The surface this nanobody covers on large ribosomal subunit protein uL24, from Herpetosiphon aurantiacus, is made of cysteine-bearing loops and the strands beside them. Small, largely nonpolar residues lie among charged ones here. Every structure and binding effect below is computed, and none has been tested by experiment.

Target sequence: MHVKKGDRVVVLSGREKGREGVIKLSLPKKERVVVENVNIVKKHVKPMGNRQGGILEVEAALHVSKVMLICPACGKPSRTGHRVNDEGKKVRVCKQCNADVA

Starting nanobody: QVQLQESGGGLVQPGGSLRLSCAASGSISESDRMGWYRQVPGKERELVATIRGEEEVYFADSARGRFTISRGNAKNTVYLQMNNLKPEDTAVYYCWSLDPRNLYSDTWGQGTQVTVSS

Computed backbone of the complex, before any changes:
């Protein structure tokens, strides 16, 4: 996936288009991410034992194609390339400003 | 409309220091990102350092540990303190800003020459 936990992203499409947030959870096998305070849905919680049920608001996962990294260096939404750094590690590179992205 | 004016460039010996200043005319808020790029002739402009607010800073690897970036009290001025300068730091340094409400409309200064030579 081109994004990971801790990245700030913007939503590209749908009802949340233009919303920004930090990825709090990534689901690589499903190609989805959960973004803080984005894509809030109501979830009905069943009554259990002595606990009363109700409605919770939680962040639902978004497909990674619906989000774009906001570069921490230049602040622009950007696709990323890759390069191998001096330590031999593959790192992401912002295509807007060419800065390395952790 | 914002205009950016750089100052503080010049000639310095290796190991020396310079402080670049950039003043913005027009409306700049602490949510605007400001910073510095540099360009060596024949190469692409490269990011050196950026700041949003007072504490959200980024440094390119070439600058980390040697440069610091700060914002003036009125938030319309950004400073780049460059220490332990090397010949590789020789470039034209451009002030840059980005309005978060218009992410495709960068503002650039005219550039100031920094030359590090013995």
């Amino acid at each position: 996936m081109h994004v990971k936990k801790g990245d700030r992203v913007v939503v590209l499409s749908g009802r949340e288009k233009g919303r920004e947030g930090v990825i709090k959870l990534s689901l690589p096998k499903k190609e989805r991410v959960v973004v803080e305070n984005v894509n809030i849905v109501k979830k009905h919680v069943k009554p259990m034992g002595n606990r009363q049920g109700g409605i919770l608001e939680v962040e639902a996962a978004l497909h990674v194609s619906k989000v774009m990294l906001i570069c921490p260096a230049c602040g622009k939404p950007s696709r990323t390339g890759h390069r191998v750094n001096d330590e031999g590690k593959k790192v992401r590179v912002c295509k807007q400003c060419n800065a390395d992205v952790a | 409309q914002v205009q950016l004016q750089e100052s503080g460039g010049g000639l310095v010996q290796p190991g020396g220091s310079l402080r670049l200043s950039c003043a913005a005319s027009g409306s700049i808020s602490e949510s605007d990102r400001m910073g510095w790029y540099r360009q060596v002739p024949g190469k692409e402009r490269e990011l050196v350092a950026t700041i949003r607010g007072e504490e959200e800073v980024y440094f390119a690897d070439s600058a980390r540990g040697r440069f610091t970036i700060s914002r003036g009290n009125a938030k319309n001025t950004v400073y780049l303190q460059m220490n332990n300068l090397k010949p590789e730091d020789t470039a034209v340094y451009y002030c840059w800003s980005l309005d978060p409400r218009n992410l495709y409309s960068d503002t650039w200064g005219q550039g100031t020459q920094v030359t590090v030579s013995s």

Numbering is sequential along each chain, with no antibody scheme applied. Each candidate makes replacements in the incumbent, the best binder so far, and is compared with it.

The first candidate is R33->V/W96->Y/D106->Y. In the starting binder, R33 of CDR1 rests on target C74 and G75, while in CDR3, W96 touches target C74 and D106 forms a salt bridge with target K76. The prediction flags a large affinity loss, and no reliable binding position emerges. Shortening the arginine and removing the acid could both be costly, but their effects can't be separated.

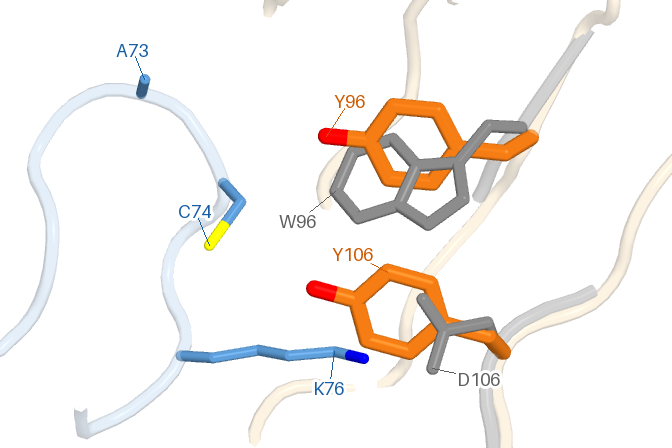
D106->Y and W96->Y, overlaid on the earlier pose near target A73, C74 and K76, with old side chains gray, new ones orange and target residues blue. Here and below, any dashes link polar atoms that lie close in one sampled model; the text follows the consensus of the predictions, so the two can differ.

Y58->S/L98->I changes a CDR2 tyrosine lying against target A73 and A99, and a CDR3 leucine touching target K76. Introduced together, these are predicted to impair binding severely. The model cannot place the binder with confidence, perhaps because serine offers so little of the ring's surface, though the isoleucine may contribute.

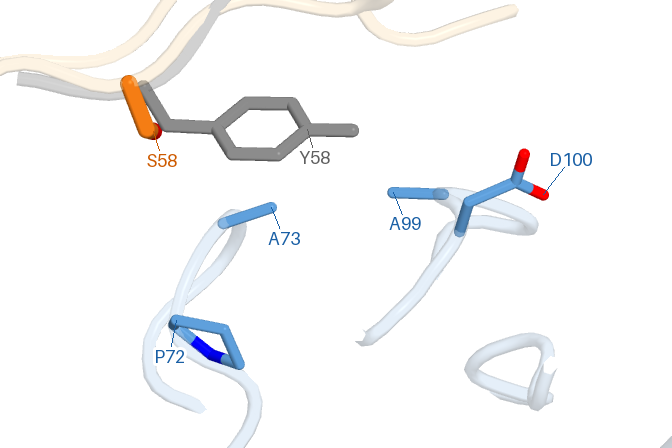
Y58->S on the earlier pose, with target P72, A73, A99 and D100.

Y58->W changes only that tyrosine over the target's two alanines. It seems to help predicted binding and becomes the incumbent. Tryptophan keeps both alanines and reaches target P72, while binder L103 picks up target K76. A broader ring plausibly covers more of this nonpolar patch.

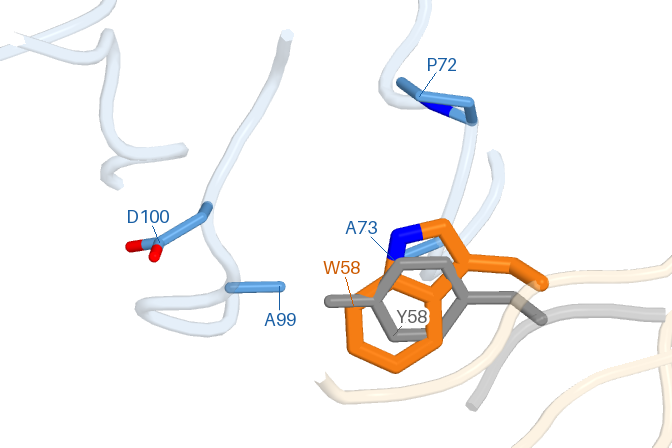
Y58->W beside target P72, A73, A99 and D100.

R33->Q/W96->N/L98->R alters the binder residues covering target C74, G75 and K76. By the model's reckoning, this is a much weaker binder than the incumbent, without a dependable pose. Losing an aromatic ring and putting a positive charge beside the target's lysine are both possible causes.

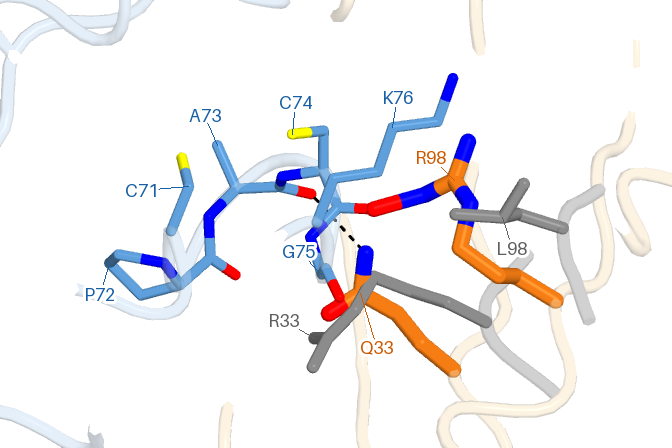
R33->Q and L98->R along the target stretch from C71 to K76.

L98->V/L103->V shortens two CDR3 leucines, the first touching target K76 and the second target K76 and P77. The interface is expected to become neither stronger nor weaker, so the incumbent stays. Both valines touch the lysine, and V103 trades the proline contact for a backbone hydrogen bond to it. Smaller hydrophobic residues apparently suffice here.

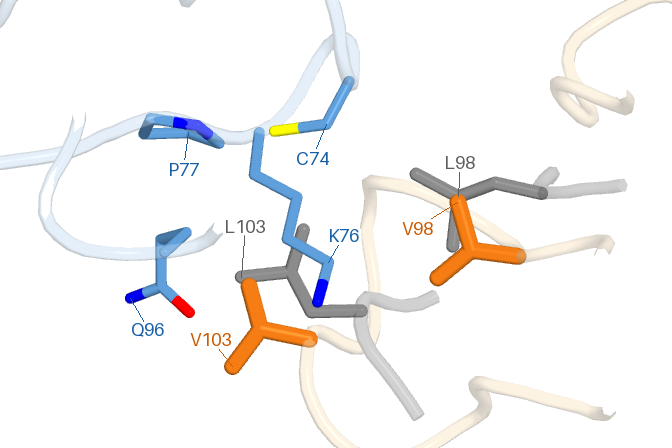
L103->V and L98->V near target C74, K76, P77 and Q96.

R33->S/T50->P/L98->A revisits binder positions 33 and 98 and adds CDR2's T50, which touches target A73 and hydrogen-bonds to its backbone. This is flagged for a steep drop in predicted affinity, with no trustworthy pose. Proline lacks threonine's hydroxyl, and serine and alanine offer less surface, so several things may be at fault.

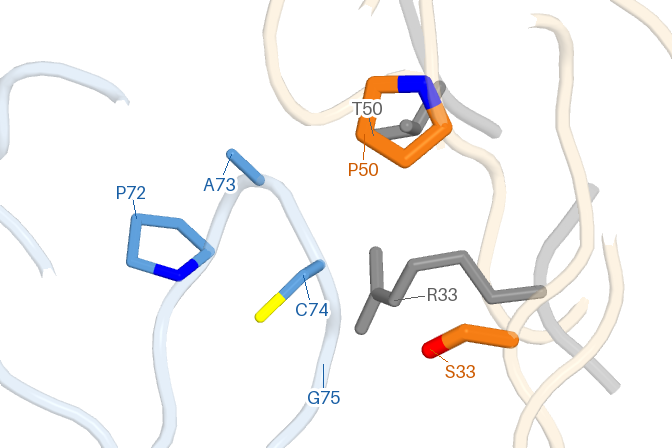
R33->S and T50->P next to target P72, A73, C74 and G75.

T50->I changes just the threonine bonded to the backbone of target A73. On its own, it sharply impairs predicted binding, leaving the binder's position uncertain. Isoleucine shares threonine's branching but is larger and has no hydroxyl, which suggests that this spot needs the hydrogen bond, a snug fit, or both.

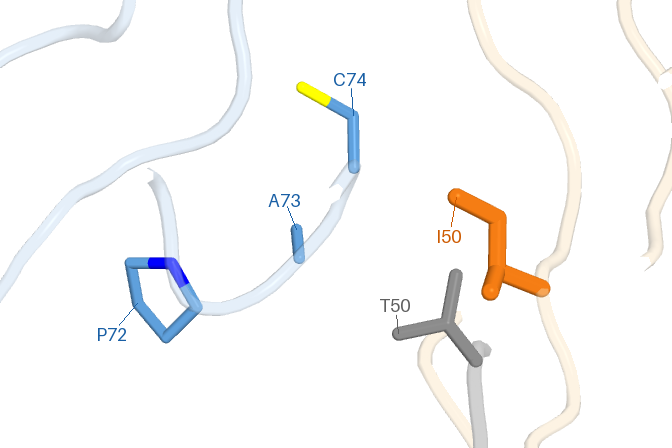
T50->I beside target P72, A73 and C74.

R33->K/D106->G swaps the arginine over target C74 and G75 for another base and removes the acid paired with target K76. The pair seems to hurt modelled binding badly, and no convincing complex forms. Glycine cannot make the salt bridge and lysine lacks arginine's flat tip; either could matter.

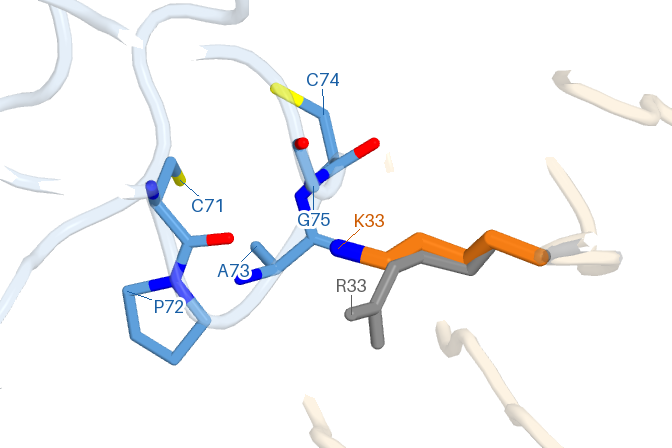
R33->K on the earlier pose, facing target C71 through G75.

T50->N/L103->I/D106->L changes the binder's contacts with target A73, with K76 and P77, and with the charge of K76, respectively. The model rates it far weaker and settles on no pose. Leucine cannot pair with a charge, and asparagine, though polar, may not reproduce threonine's geometry.

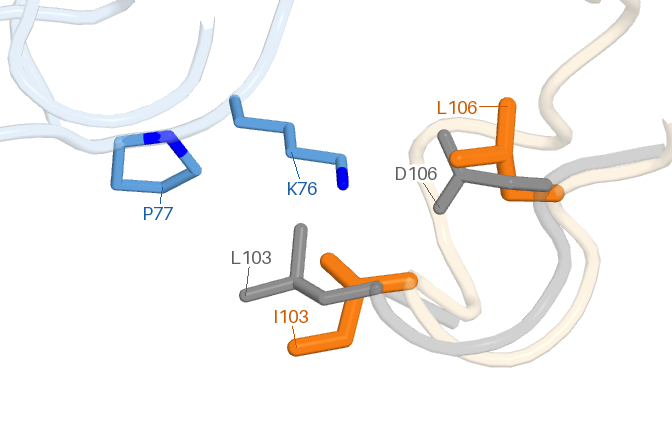
L103->I and D106->L on the earlier pose, near target K76 and P77.

Under R33->P/L98->R, which replaces side chains resting on target C74, G75 and K76, the interface is predicted to weaken greatly. No clear docking arrangement appears. Arginine again approaches the target's lysine, where it may be repelled, and proline could distort CDR1.

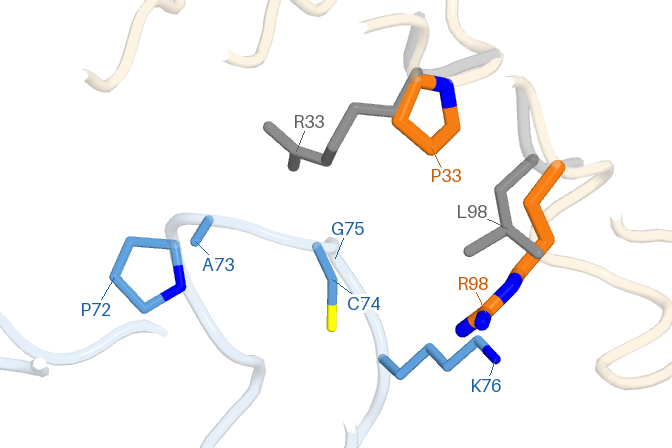
L98->R and R33->P on the earlier pose, along target P72 through K76.

W58->I replaces the ring covering target P72, A73 and A99. The forecast is a major affinity loss. The binder adopts a different pose, with I58 against target R8. Being hydrophobic is apparently not enough at this position, and the breadth of an aromatic ring may be what holds the binder in place.

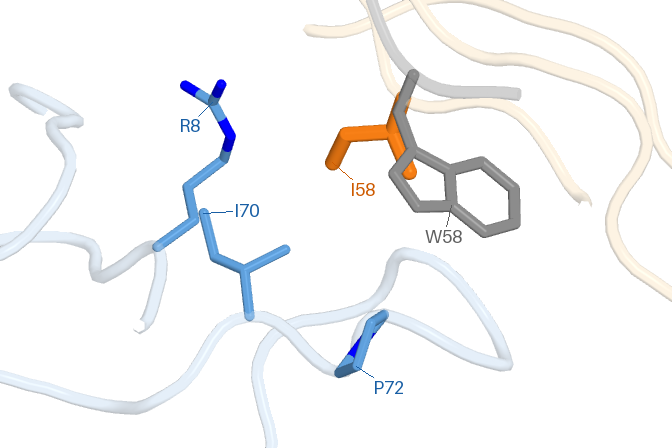
W58->I with the old binder laid onto the new pose, near target R8, I70 and P72.

R33->G/T50->I/L98->I alters binder residues spanning the target loop from A73 to K76. Together they are predicted to damage binding heavily, and the pose is unresolved. T50->I did that alone, so this says little about the other two.

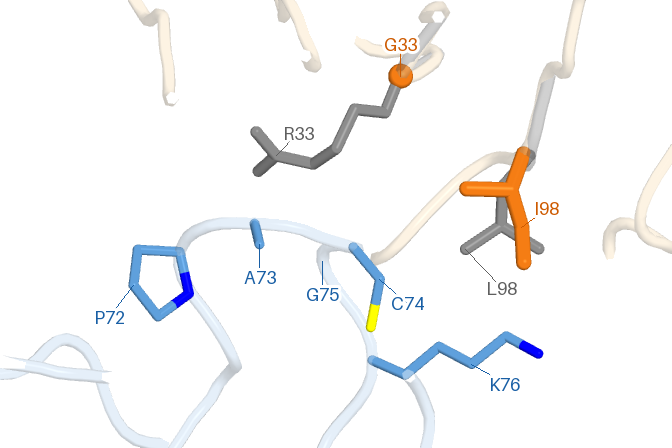
L98->I and R33->G on the earlier pose, beside target P72 through K76.

D32->K/L103->F reverses a CDR1 charge that has no steady target contact and enlarges the leucine touching target K76 and P77. This seems to help computed binding, and the candidate becomes the incumbent.

Neither new side chain holds a steady contact. Instead, binder Y104 now rests on target P77 and hydrogen-bonds to target E20, and binder L98 reaches target G75. Binder T50 loses its packing against target A73, and W58 lets go of target P72. A resettling of CDR3 may explain the gain, but neither replacement can be credited alone.

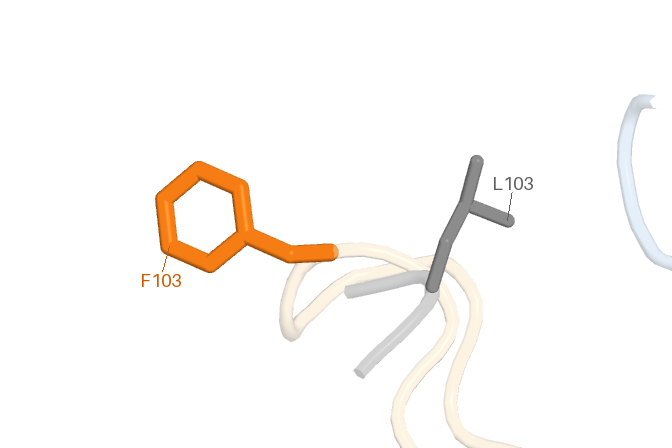
L103->F with the old binder laid onto the new pose, and no target residue close enough to draw.

R33->P/Y104->D changes the arginine on target C74 and G75 and the tyrosine now engaging target E20 and P77. By the model's reckoning, it binds far more weakly. Proline keeps the arginine's partners and binder T50 again lies against target A73, but D104 has no lasting contact. The lost ring is a likely culprit, and an acid is a poor match for the target's glutamate.

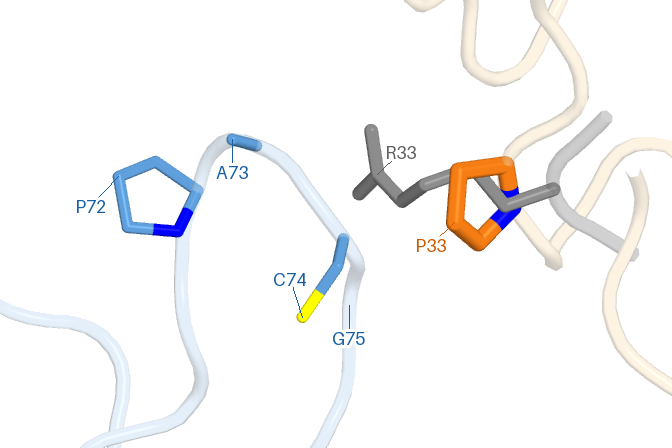
R33->P against target P72, A73, C74 and G75.

M34->V/W58->Y changes a CDR1 methionine without steady target contact and restores tyrosine over target A73 and A99. Predicted binding stays about level, and the incumbent is kept. Tyrosine covers the same alanines, V34 stays out of the interface, and binder R33 loses target G75. Either ring appears workable in this setting.

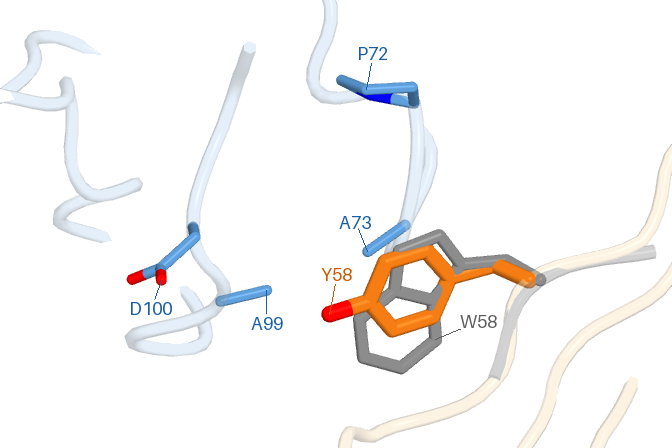
W58->Y near target P72, A73, A99 and D100.

R33->M/W58->Y/D106->R changes the binder's contacts with target C74 and G75, with A73 and A99, and with K76. It draws a flag for a large predicted affinity loss.

M33 touches target P72 and G75, Y58 adds target P72, and binder R52 meets target R8 and forms a salt bridge with target E20. However, R106 puts a positive charge beside target K76, binder L98 loses that lysine, and framework L47 loses target C74 and C97. Turning attraction into repulsion probably contributes, though it isn't isolated.

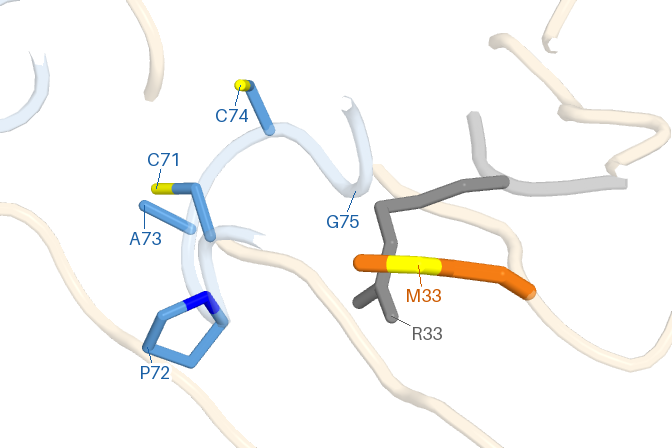
R33->M beside target C71 through G75.

W58->M/Y104->G removes the rings lying on target A73 and A99 and on target P77, the latter also bonded to target E20. In this binder, the pair is expected to impair binding greatly, and no firm pose is found. Flexible methionine and tiny glycine presumably cannot stand in for those flat surfaces.

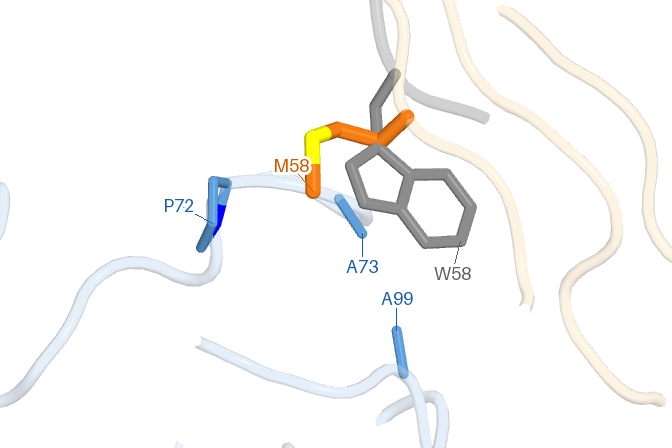
W58->M near target P72, A73 and A99.

R33->L/Y104->R again changes the residues meeting target C74 and G75 and target E20 and P77. It seems to hurt predicted binding considerably. L33 keeps only target C74, and R104 finds no steady partner, although its charge might have suited the glutamate. Binder F103 takes over target P77, and binder L98 loses target G75. The tyrosine's combination of ring and hydroxyl may be hard to replace.

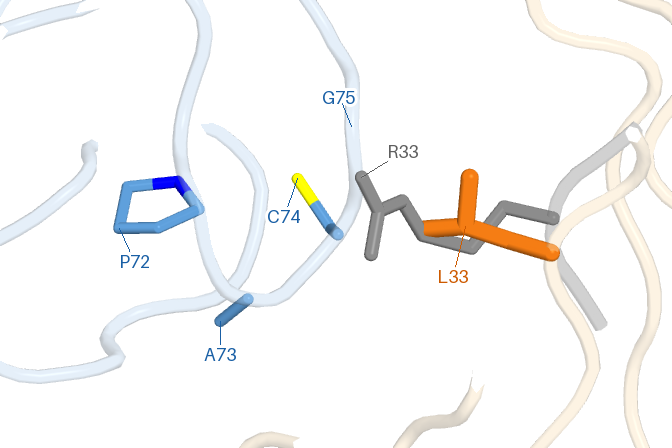
R33->L next to target P72, A73, C74 and G75.

M34->V/E56->D/W58->Y changes the methionine and a CDR2 glutamate, neither in steady contact with the target, along with the tryptophan on target A73 and A99. By the model's reckoning, this is a stronger binder, and it becomes the incumbent.

Y58 covers target P72, A73 and A99 and hydrogen-bonds to the backbone of target D100. Binder R33 gives up target G75 but bonds to the backbone of target P72. Since M34->V/W58->Y made no real difference, E56->D tips the balance in this combination. D56 has no steady contact itself, so the effect is presumably indirect, perhaps through the shape of CDR2.

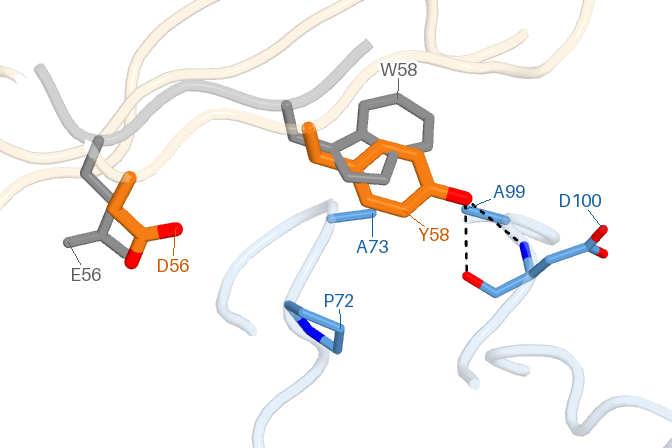
W58->Y and E56->D, with target P72, A73, A99 and D100.

That candidate is the best overall, predicted to bind far better than the start, with moderate confidence in its interface. It carries D32->K/M34->V/E56->D/L103->F, with position 58 back at tyrosine. None of the four new side chains steadily touches the target.

Final nanobody: QVQLQESGGGLVQPGGSLRLSCAASGSISESKRVGWYRQVPGKERELVATIRGEEDVYFADSARGRFTISRGNAKNTVYLQMNNLKPEDTAVYYCWSLDPRNFYSDTWGQGTQVTVSS

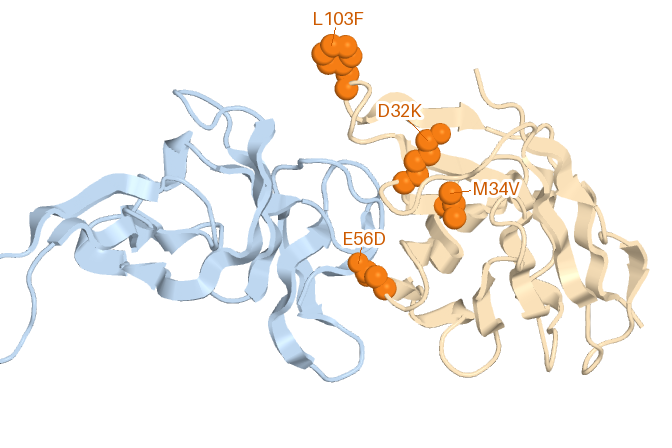
The final complex, with the target pale blue, the binder pale orange and side chains that differ from the start as orange spheres.

The predictions favor a binder that wraps the target's P72 to P77 loop. The clearest preferences, backed by single replacements, are an aromatic ring at binder position 58, over target A73 and A99, and threonine at 50, bonded to the backbone of target A73. Isoleucine fares badly at both.

Evidence from combined replacements favors arginine at binder position 33 against target P72 and C74, tryptophan at 96 on target C74, and tyrosine at 104 bridging target E20 and P77. Target K76 appears to want a modest hydrophobic residue at 98 and an acid at 106. Framework L47, on target A73, C74 and C97, and D61, paired with target R83, complete the interface but were never varied.

The modelled results argue against positive charges beside target K76, against stripping away the aromatic rings, and against giving up backbone hydrogen bonds. They also favor exploring loop positions just outside the interface, where a replacement may help the contacting residues settle.